Side-chain changes in an antibody Fv designed against Hfq

The target was the RNA-binding protein Hfq from Bacillota: MNKQQNNLQDIFLNSARKNKMPVTIYLSTGFQINGTVKGFDSFTVILDSEGKQMLIYKHAITTVTPEKPILFVDNES

The starting Fv, with heavy (HC) and light (LC) chains each numbered sequentially, was: VH: QVQLQESGPGLVKPSETLSLTCTVSGSSLTTYAVHWVRQPPGKGLEGLGVIWPDGRTNYNSALMSRVTISKDNSKSQVSLKMSSLTAADTAVYYCARSGSHLALEVWGQGTTVTVSS VL: DIQMTQSPSSLSASLGDRVTISCSASQGISGFLNWYQQKPDGTVKLLIYYASNLGSGVPSRFSGSGSGTDYTLTISSLQPEDIATYYCQQVLYAPVTFGGGTKLEIK

Predicted complex (target, then binder):
Amino acid sequence: MNKQQNNLQDIFLNSARKNKMPVTIYLSTGFQINGTVKGFDSFTVILDSEGKQMLIYKHAITTVTPEKPILFVDNES
Amino acid sequence: QVQLQESGPGLVKPSETLSLTCTVSGSSLTTYAVHWVRQPPGKGLEGLGVIWPDGRTNYNSALMSRVTISKDNSKSQVSLKMSSLTAADTAVYYCARSGSHLALEVWGQGTTVTVSS
Amino acid sequence: DIQMTQSPSSLSASLGDRVTISCSASQGISGFLNWYQQKPDGTVKLLIYYASNLGSGVPSRFSGSGSGTDYTLTISSLQPEDIATYYCQQVLYAPVTFGGGTKLEIK
């Protein structure tokens, strides 16, 4: 049987992007960036912070904290 | 107007502990991070570490066994302690503030520390 | 740790010249690079943040550019007050690291 391909990271980031949810991104340096997710792929996140687009490598990110909890719908098996 | 001012002893002996204070005016330590940076004579800038608004710290990996940064939000003071001093720790020590631009936006004037017998 | 390599280590130029200073990171830092000016008296000022944005009160003759590993600071028309040492700094990967500096003198 095949494992379902739902990636919690993708669900989280896509929900934040679609809802234009304010997030705080924590870098490995400890710096914090506030903004909204504009896009992402396997390696990067694009954040709009104060009108400035930033491409952030996922491996430099330690934590993404949404302003409100992200809802994970029942389609998780 | 935001101002940062370093204070502490100018001369310390080897093997002792350096203790410096950064006094911050016009800015809240619960909103902005404070960094410590040093510069040995004739050399470049070296970051020592940072204390974030929530109290978390990050240290330069080469120095982390000897460096402690702490703060008192009510006094608007940030402390640097560095143990096991050697002559190589002779430098100008700066504190600097960072905010939303991920940069050291405001710097103190620096204080000279000499480590000598 | 990310090594930041600046070139040249020192530079002499004439008033009014266009001056460029290079900074290279040991791996990509995605524009998370700042530039600082240190005057001869030791005072330090933020010039450029996030590769290309001017700091507060910085004259428009200063500009920054670059991406990935390679970044430049440009002074379009050198002025007497630009005598200083210039440092780049990366802030993407812990620990934050500075370049070795570029000392700028006026001929």

All structures and all shifts in binding were computational predictions, and none was checked by experiment.

Mutant 1 changed HC serine 100 to asparagine, and the predicted effect was positive. In the third HC loop, serine had only grazed target Glu50, whereas the longer amide hydrogen-bonded to target Gln32 and lay against Asn34. The pose also shifted, bringing HC Tyr32 and HC Asn58 onto the target, so the benefit may have extended beyond one side chain. This became the best design so far.

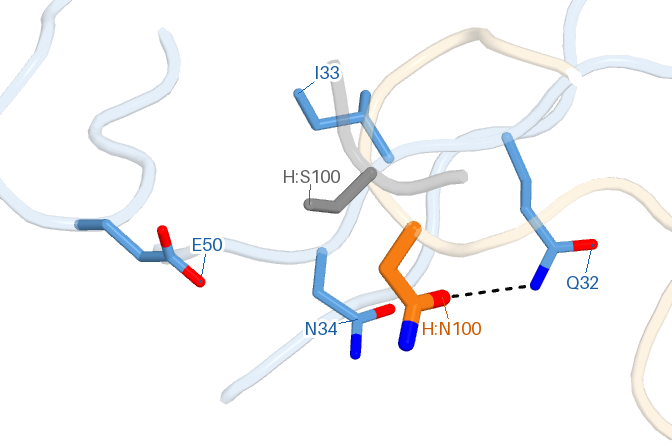
HC serine 100 to asparagine near target Gln32, Ile33, Asn34 and Glu50, with the old side chain gray, the new one orange and target residues blue. Dashes in these pictures mark polar contacts in a single prediction; the text goes by what most predictions agree on, which may be fewer bonds.

Mutant 2 combined LC serine 30 to asparagine, tyrosine 50 to aspartate, asparagine 53 to arginine and valine 96 to threonine. It underperformed severely in silico. LC Tyr50 had covered target Met54, LC Val96 had met target Thr29 and Phe31, and LC Asn53 had hydrogen-bonded to target Lys52. Polar groups beside greasy surfaces, or arginine beside lysine, could have been costly, but the complex could not be modelled reliably enough to say.

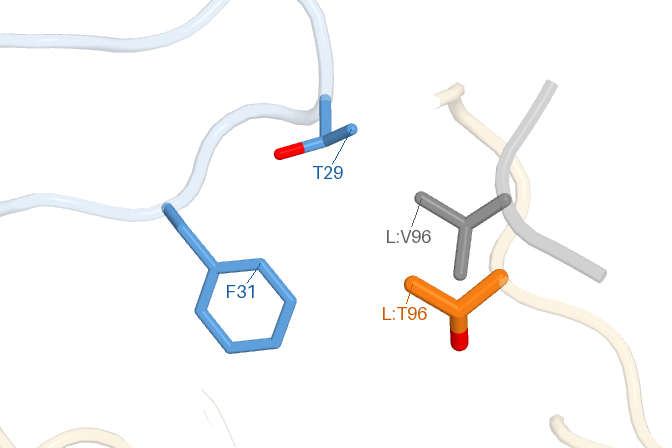
LC valine 96 to threonine beside target Thr29 and Phe31.

Mutant 3, with HC threonine 31 to isoleucine, tryptophan 52 to leucine and alanine 103 to glycine, was predicted to improve binding. The HC Ile31 backbone kept a hydrogen bond to target Gln32 and added one to Tyr26. HC Leu52 retained target Ser28 and Gly30 but released Thr29, while HC 103 remained marginal. HC His35 gained a hydrogen bond to the target Gly30 backbone, perhaps because smaller side chains allowed a closer approach. All three changes were carried forward.

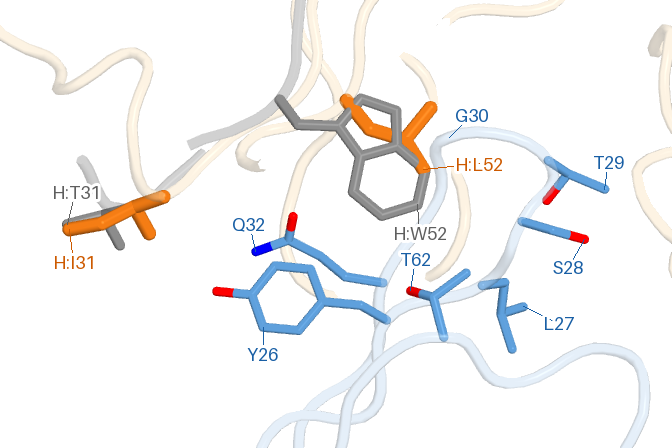
HC tryptophan 52 to leucine and threonine 31 to isoleucine around target Tyr26, Ser28, Thr29, Gly30 and Gln32.

In mutant 4, HC tyrosine 32 to methionine, HC leucine 104 to isoleucine and LC tyrosine 50 to methionine had a strongly negative predicted effect. HC Met32 lost the ring's contact with target Gln32, although the other new residues still reached target Phe31 and Met54, respectively. Hydrogen bonds from HC Ile31 and HC His35 disappeared, suggesting that the first HC loop had been unseated.

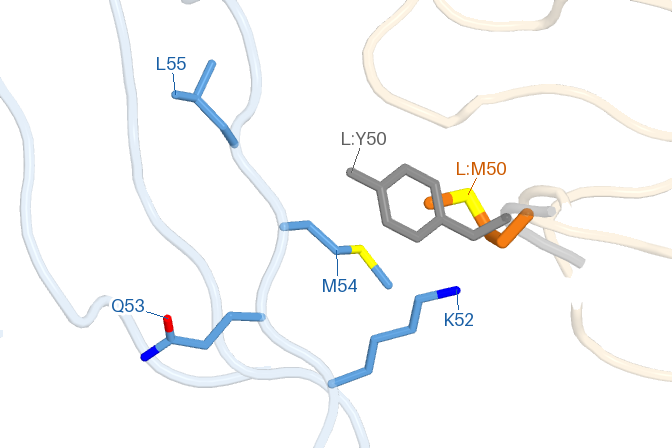
LC tyrosine 50 to methionine near target Lys52 and Met54.

Mutant 5, HC leucine 102 to threonine, underperformed the best design so far in silico. Leucine had rested against target Ile33 and Met54 and formed a main-chain hydrogen bond with Gln32. The shorter, more polar threonine kept only Ile33, which may have left this hydrophobic patch less well covered.

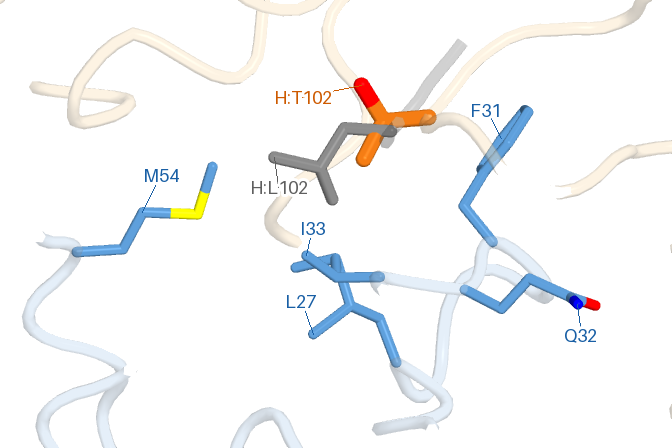
HC leucine 102 to threonine near target Gln32, Ile33 and Met54.

Mutant 6 changed LC alanine 94 to serine, with a neutral predicted effect. Alanine had contacted target Thr29, while serine merely brushed Ser28 and Thr29 and found no partner for its hydroxyl. The change was not adopted at this point.

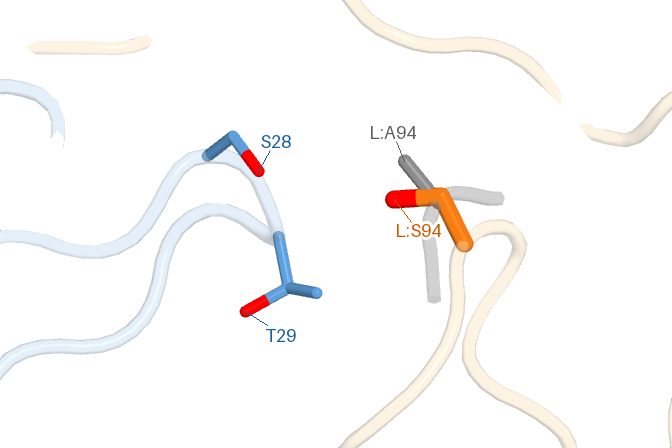
LC alanine 94 to serine beside target Ser28 and Thr29.

Mutant 7 paired HC tyrosine 32 to phenylalanine with LC tyrosine 50 to arginine and performed comparably in silico. HC Phe32 preserved the contact with target Gln32, so the hydroxyl appeared dispensable. LC Arg50 traded target Met54 for Ile33 and a salt bridge with Glu50, but HC His101 lost its hydrogen bond to that glutamate, possibly cancelling the gain. Neither change was kept.

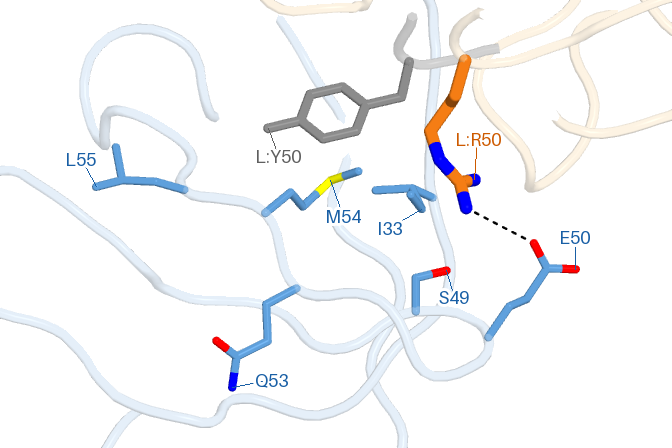
LC tyrosine 50 to arginine near target Ile33, Glu50 and Met54.

Mutant 8, carrying HC histidine 101 to serine and LC glutamine 89 to methionine, was predicted to impair binding. Serine, probably too short, did not reproduce the histidine's hydrogen bond to target Glu50. LC Met89 made firmer contact with target Phe31, but HC His35 came away from target Gly30.

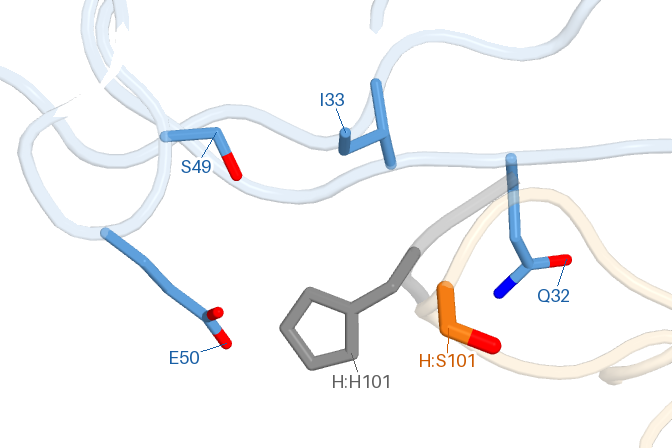
HC histidine 101 to serine near target Gln32 and Glu50.

For mutant 9, HC histidine 101 to proline alone, the predicted effect was negative. The bond to target Glu50 was again lost, along with the main-chain hydrogen bond between neighboring HC Asn100 and target Asn34. Proline offers no hydrogen-bond donor and may also have distorted the loop.

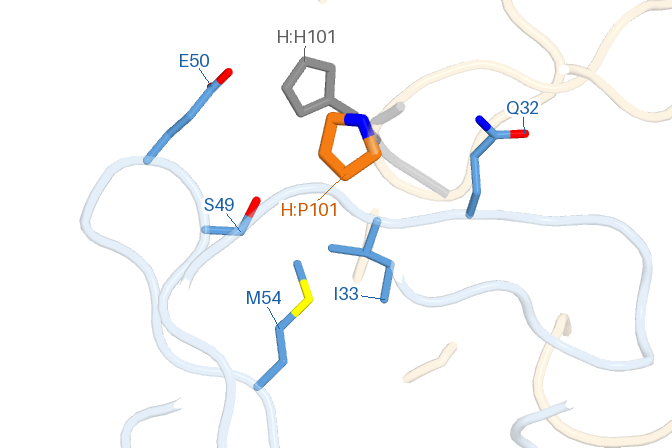
HC histidine 101 to proline near target Gln32 and Glu50.

Mutant 10 introduced HC isoleucine 31 to threonine, histidine 35 to tryptophan and asparagine 58 to glutamine, and it underperformed in silico. HC Gln58 maintained the hydrogen bond to the target Ser28 backbone, but HC Thr31 lost those to target Tyr26 and Gln32. HC Trp35 spread across target Thr29, Gly30 and Phe31 without bonding to Gly30, so extra bulk apparently did not make up for the missing polar contacts.

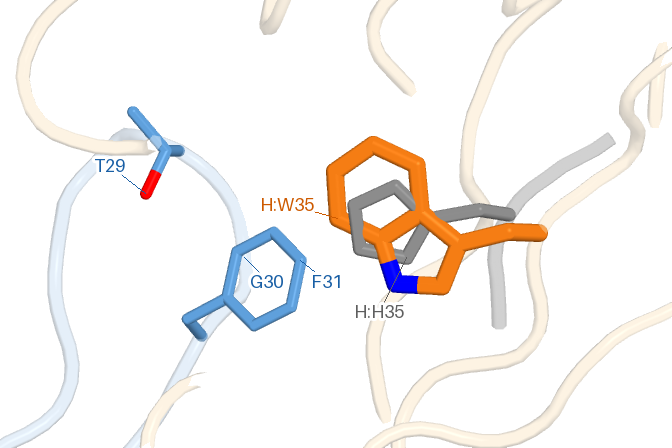
HC histidine 35 to tryptophan beside target Thr29, Gly30 and Phe31.

Mutant 11 joined HC serine 98 to proline with LC alanine 94 to serine and outperformed the best design so far in silico. HC Ser98 had only skirted the target, whereas the nonpolar proline ring settled against target Phe31. LC Ser94 remained peripheral and had been neutral alone, making proline the likely source of the gain. Both were retained, although HC Ile31 lost its bond to target Gln32.

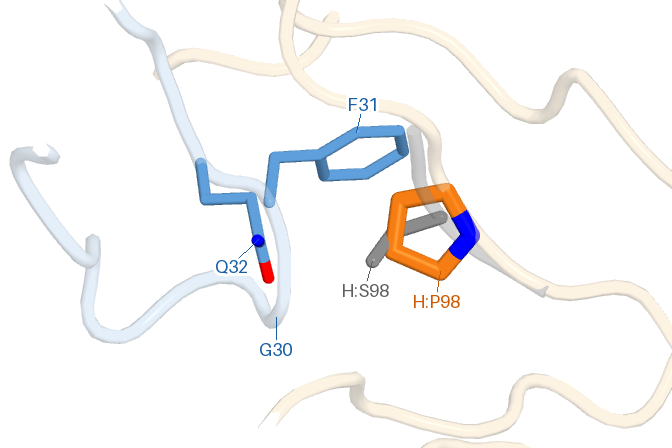
HC serine 98 to proline near target Gly30, Phe31 and Gln32.

Mutant 12, HC alanine 33 to proline with histidine 35 to valine, was predicted to impair binding greatly. Both original residues had lain against target Gly30. HC Pro33 scarcely reached it, and HC Val35, whose side chain cannot hydrogen-bond, kept only target Phe31. Contacts with target Tyr26 also vanished, suggesting that the close fit around the glycine supported neighboring interactions.

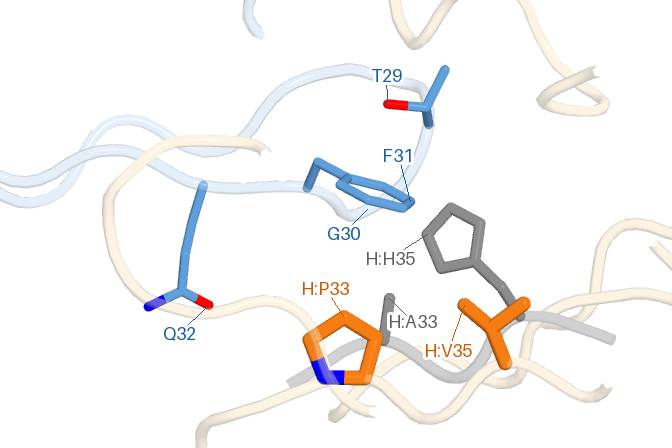
HC histidine 35 to valine and alanine 33 to proline near target Gly30, Phe31 and Gln32.

With HC glycine 103 to methionine and LC valine 91 to methionine, mutant 13 had a negative predicted effect. HC Met103 gained no real contact. LC Met91 still met target Phe31 and added a backbone hydrogen bond to Thr29, but HC Leu52 lost target Ser28 and Gly30. The larger side chains may have crowded the site.

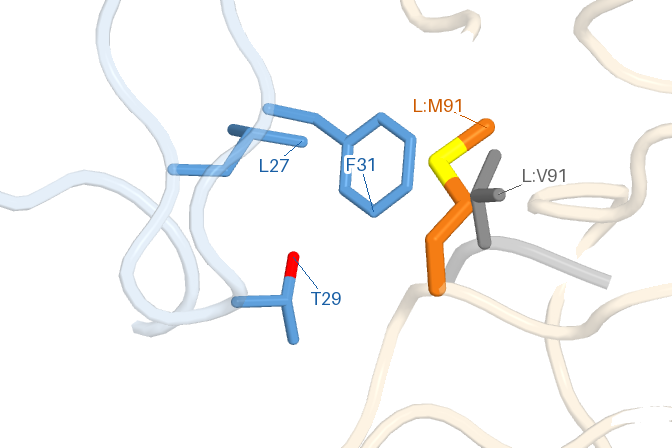
LC valine 91 to methionine near target Leu27, Thr29 and Phe31.

Mutant 14 changed LC glutamine 89 to phenylalanine and underperformed in silico. The new ring engaged target Phe31, which glutamine had hardly reached, and further contacts formed with target Leu27 and Thr29. These gains did not explain the outcome.

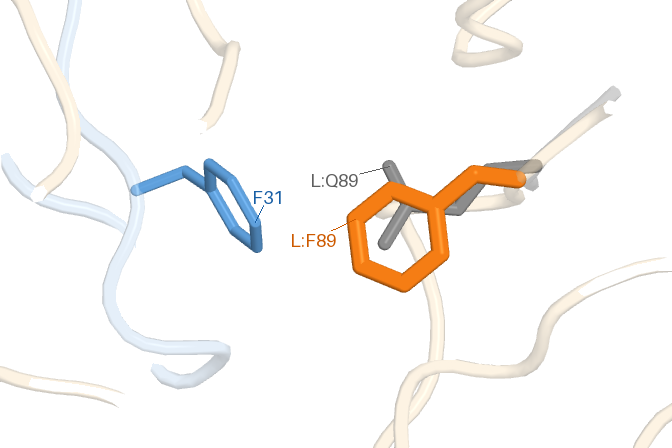
LC glutamine 89 to phenylalanine beside target Phe31.

Mutant 15 combined HC isoleucine 31 to tyrosine with LC serine 30 to isoleucine, asparagine 53 to threonine and serine 94 to proline. Binding was predicted to improve. HC Tyr31 recovered the backbone hydrogen bond to target Gln32 while keeping Tyr26. LC Ile30 laid a hydrophobic side chain against target Leu55 and Tyr57, where serine had offered little. LC Thr53 turned a simple contact with target Lys52 into a hydrogen bond, and LC Pro94 met target Thr29. Their contributions could not be separated, and all four were carried forward.

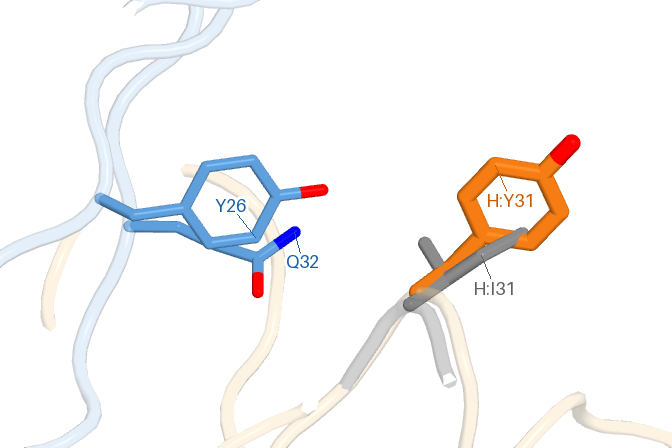
HC isoleucine 31 to tyrosine beside target Tyr26 and Gln32.

Mutant 16, HC asparagine 58 to arginine, left predicted binding essentially unchanged and was not adopted. Arginine hydrogen-bonded to the target Ser28 backbone, as asparagine and glutamine had, suggesting that donors of different lengths could serve here.

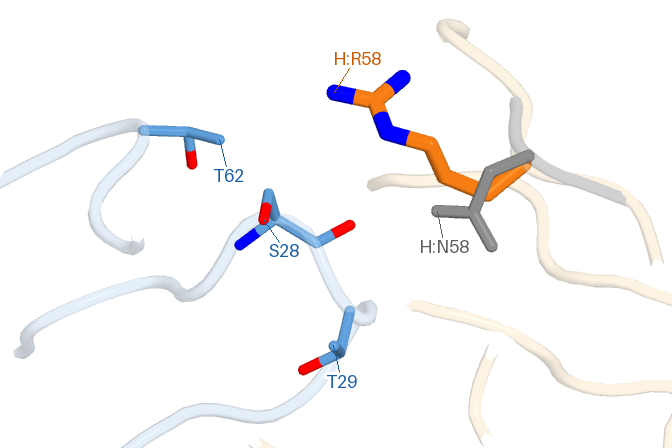
HC asparagine 58 to arginine near target Ser28, Thr29 and Thr62.

In mutant 17, HC arginine 56 to asparagine had no appreciable predicted effect. The shorter side chain gave up target Thr62 and found no stable replacement, so that contact probably contributed little. Arginine was kept.

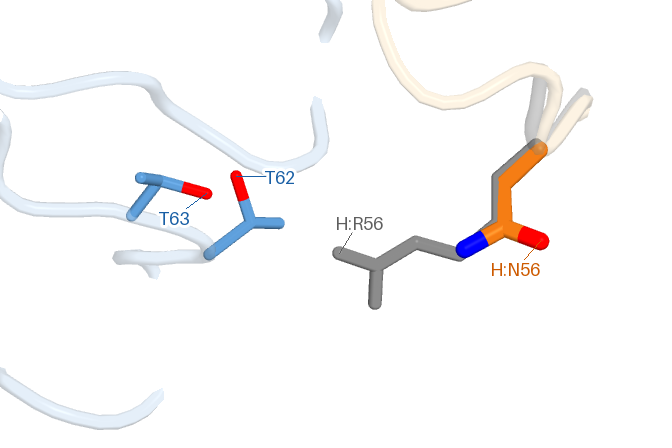
HC arginine 56 to asparagine near target Thr62 and Thr63.

Mutant 18 revisited HC leucine 102 to threonine and matched the best design so far in silico. Threonine again kept target Ile33 while losing Met54 and the Gln32 bond, and LC Tyr49 replaced HC His101 as the hydrogen-bond partner of target Glu50. The cost seen in mutant 5 thus seemed to depend on the surrounding residues. Leucine stayed.

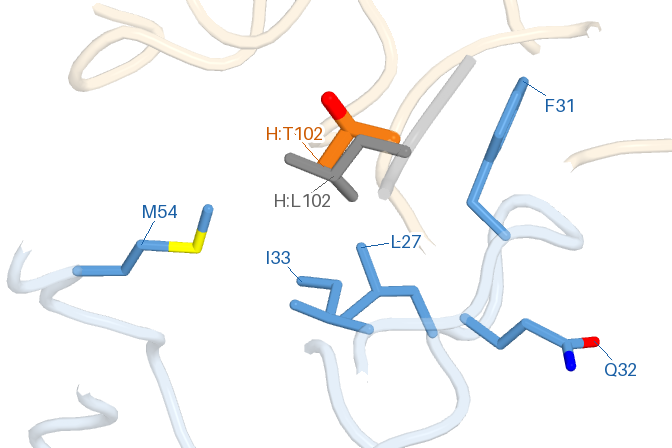
HC leucine 102 to threonine near target Gln32, Ile33 and Met54.

The best design overall was mutant 15, which greatly outperformed the starting Fv in silico and had a confidently modelled interface: VH: QVQLQESGPGLVKPSETLSLTCTVSGSSLTYYAVHWVRQPPGKGLEGLGVILPDGRTNYNSALMSRVTISKDNSKSQVSLKMSSLTAADTAVYYCARPGNHLGLEVWGQGTTVTVSS VL: DIQMTQSPSSLSASLGDRVTISCSASQGIIGFLNWYQQKPDGTVKLLIYYASTLGSGVPSRFSGSGSGTDYTLTISSLQPEDIATYYCQQVLYPPVTFGGGTKLEIK

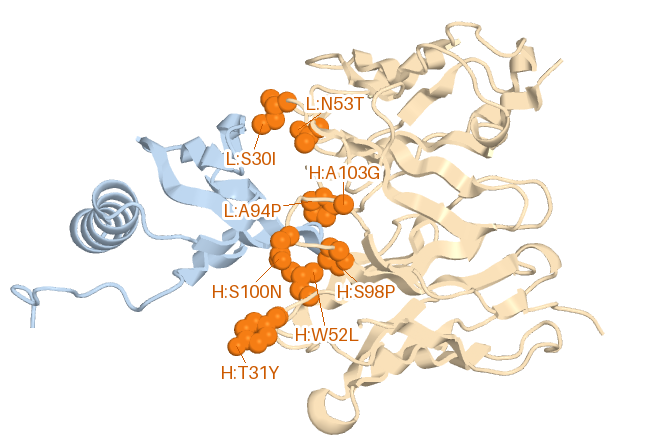
The final complex, with the target pale blue, the binder pale orange and side chains differing from the start as orange spheres.

The predictions favored a close fit along target Ser28 to Asn34, held by hydrogen bonds. These came from HC Asn100 to target Gln32 and Asn34, HC His35 and HC Asn58 to the target Gly30 and Ser28 backbone, and the main chain of HC 31 and HC 102. Small HC Ala33 and an aromatic ring at HC 32 suited this surface, while HC His101 supplied a polar partner for target Glu50. Target Phe31 was best served by modestly sized nonpolar residues: HC Pro98, HC Leu104, LC Val91 and LC Val96. Beyond it, the favored design covered target Ile33 and Met54 with HC Leu102, covered Leu55 and Tyr57 with LC Ile30, and offered Lys52 a hydroxyl from LC Thr53.

The predictions disfavored replacing either HC histidine, adding bulk around target Phe31, and the combined polar and charged LC changes of mutant 2, although many of these changes were tested only in groups. HC 56, HC 58 and LC 94 were tolerant, and a new contact or salt bridge did not by itself ensure better predicted binding.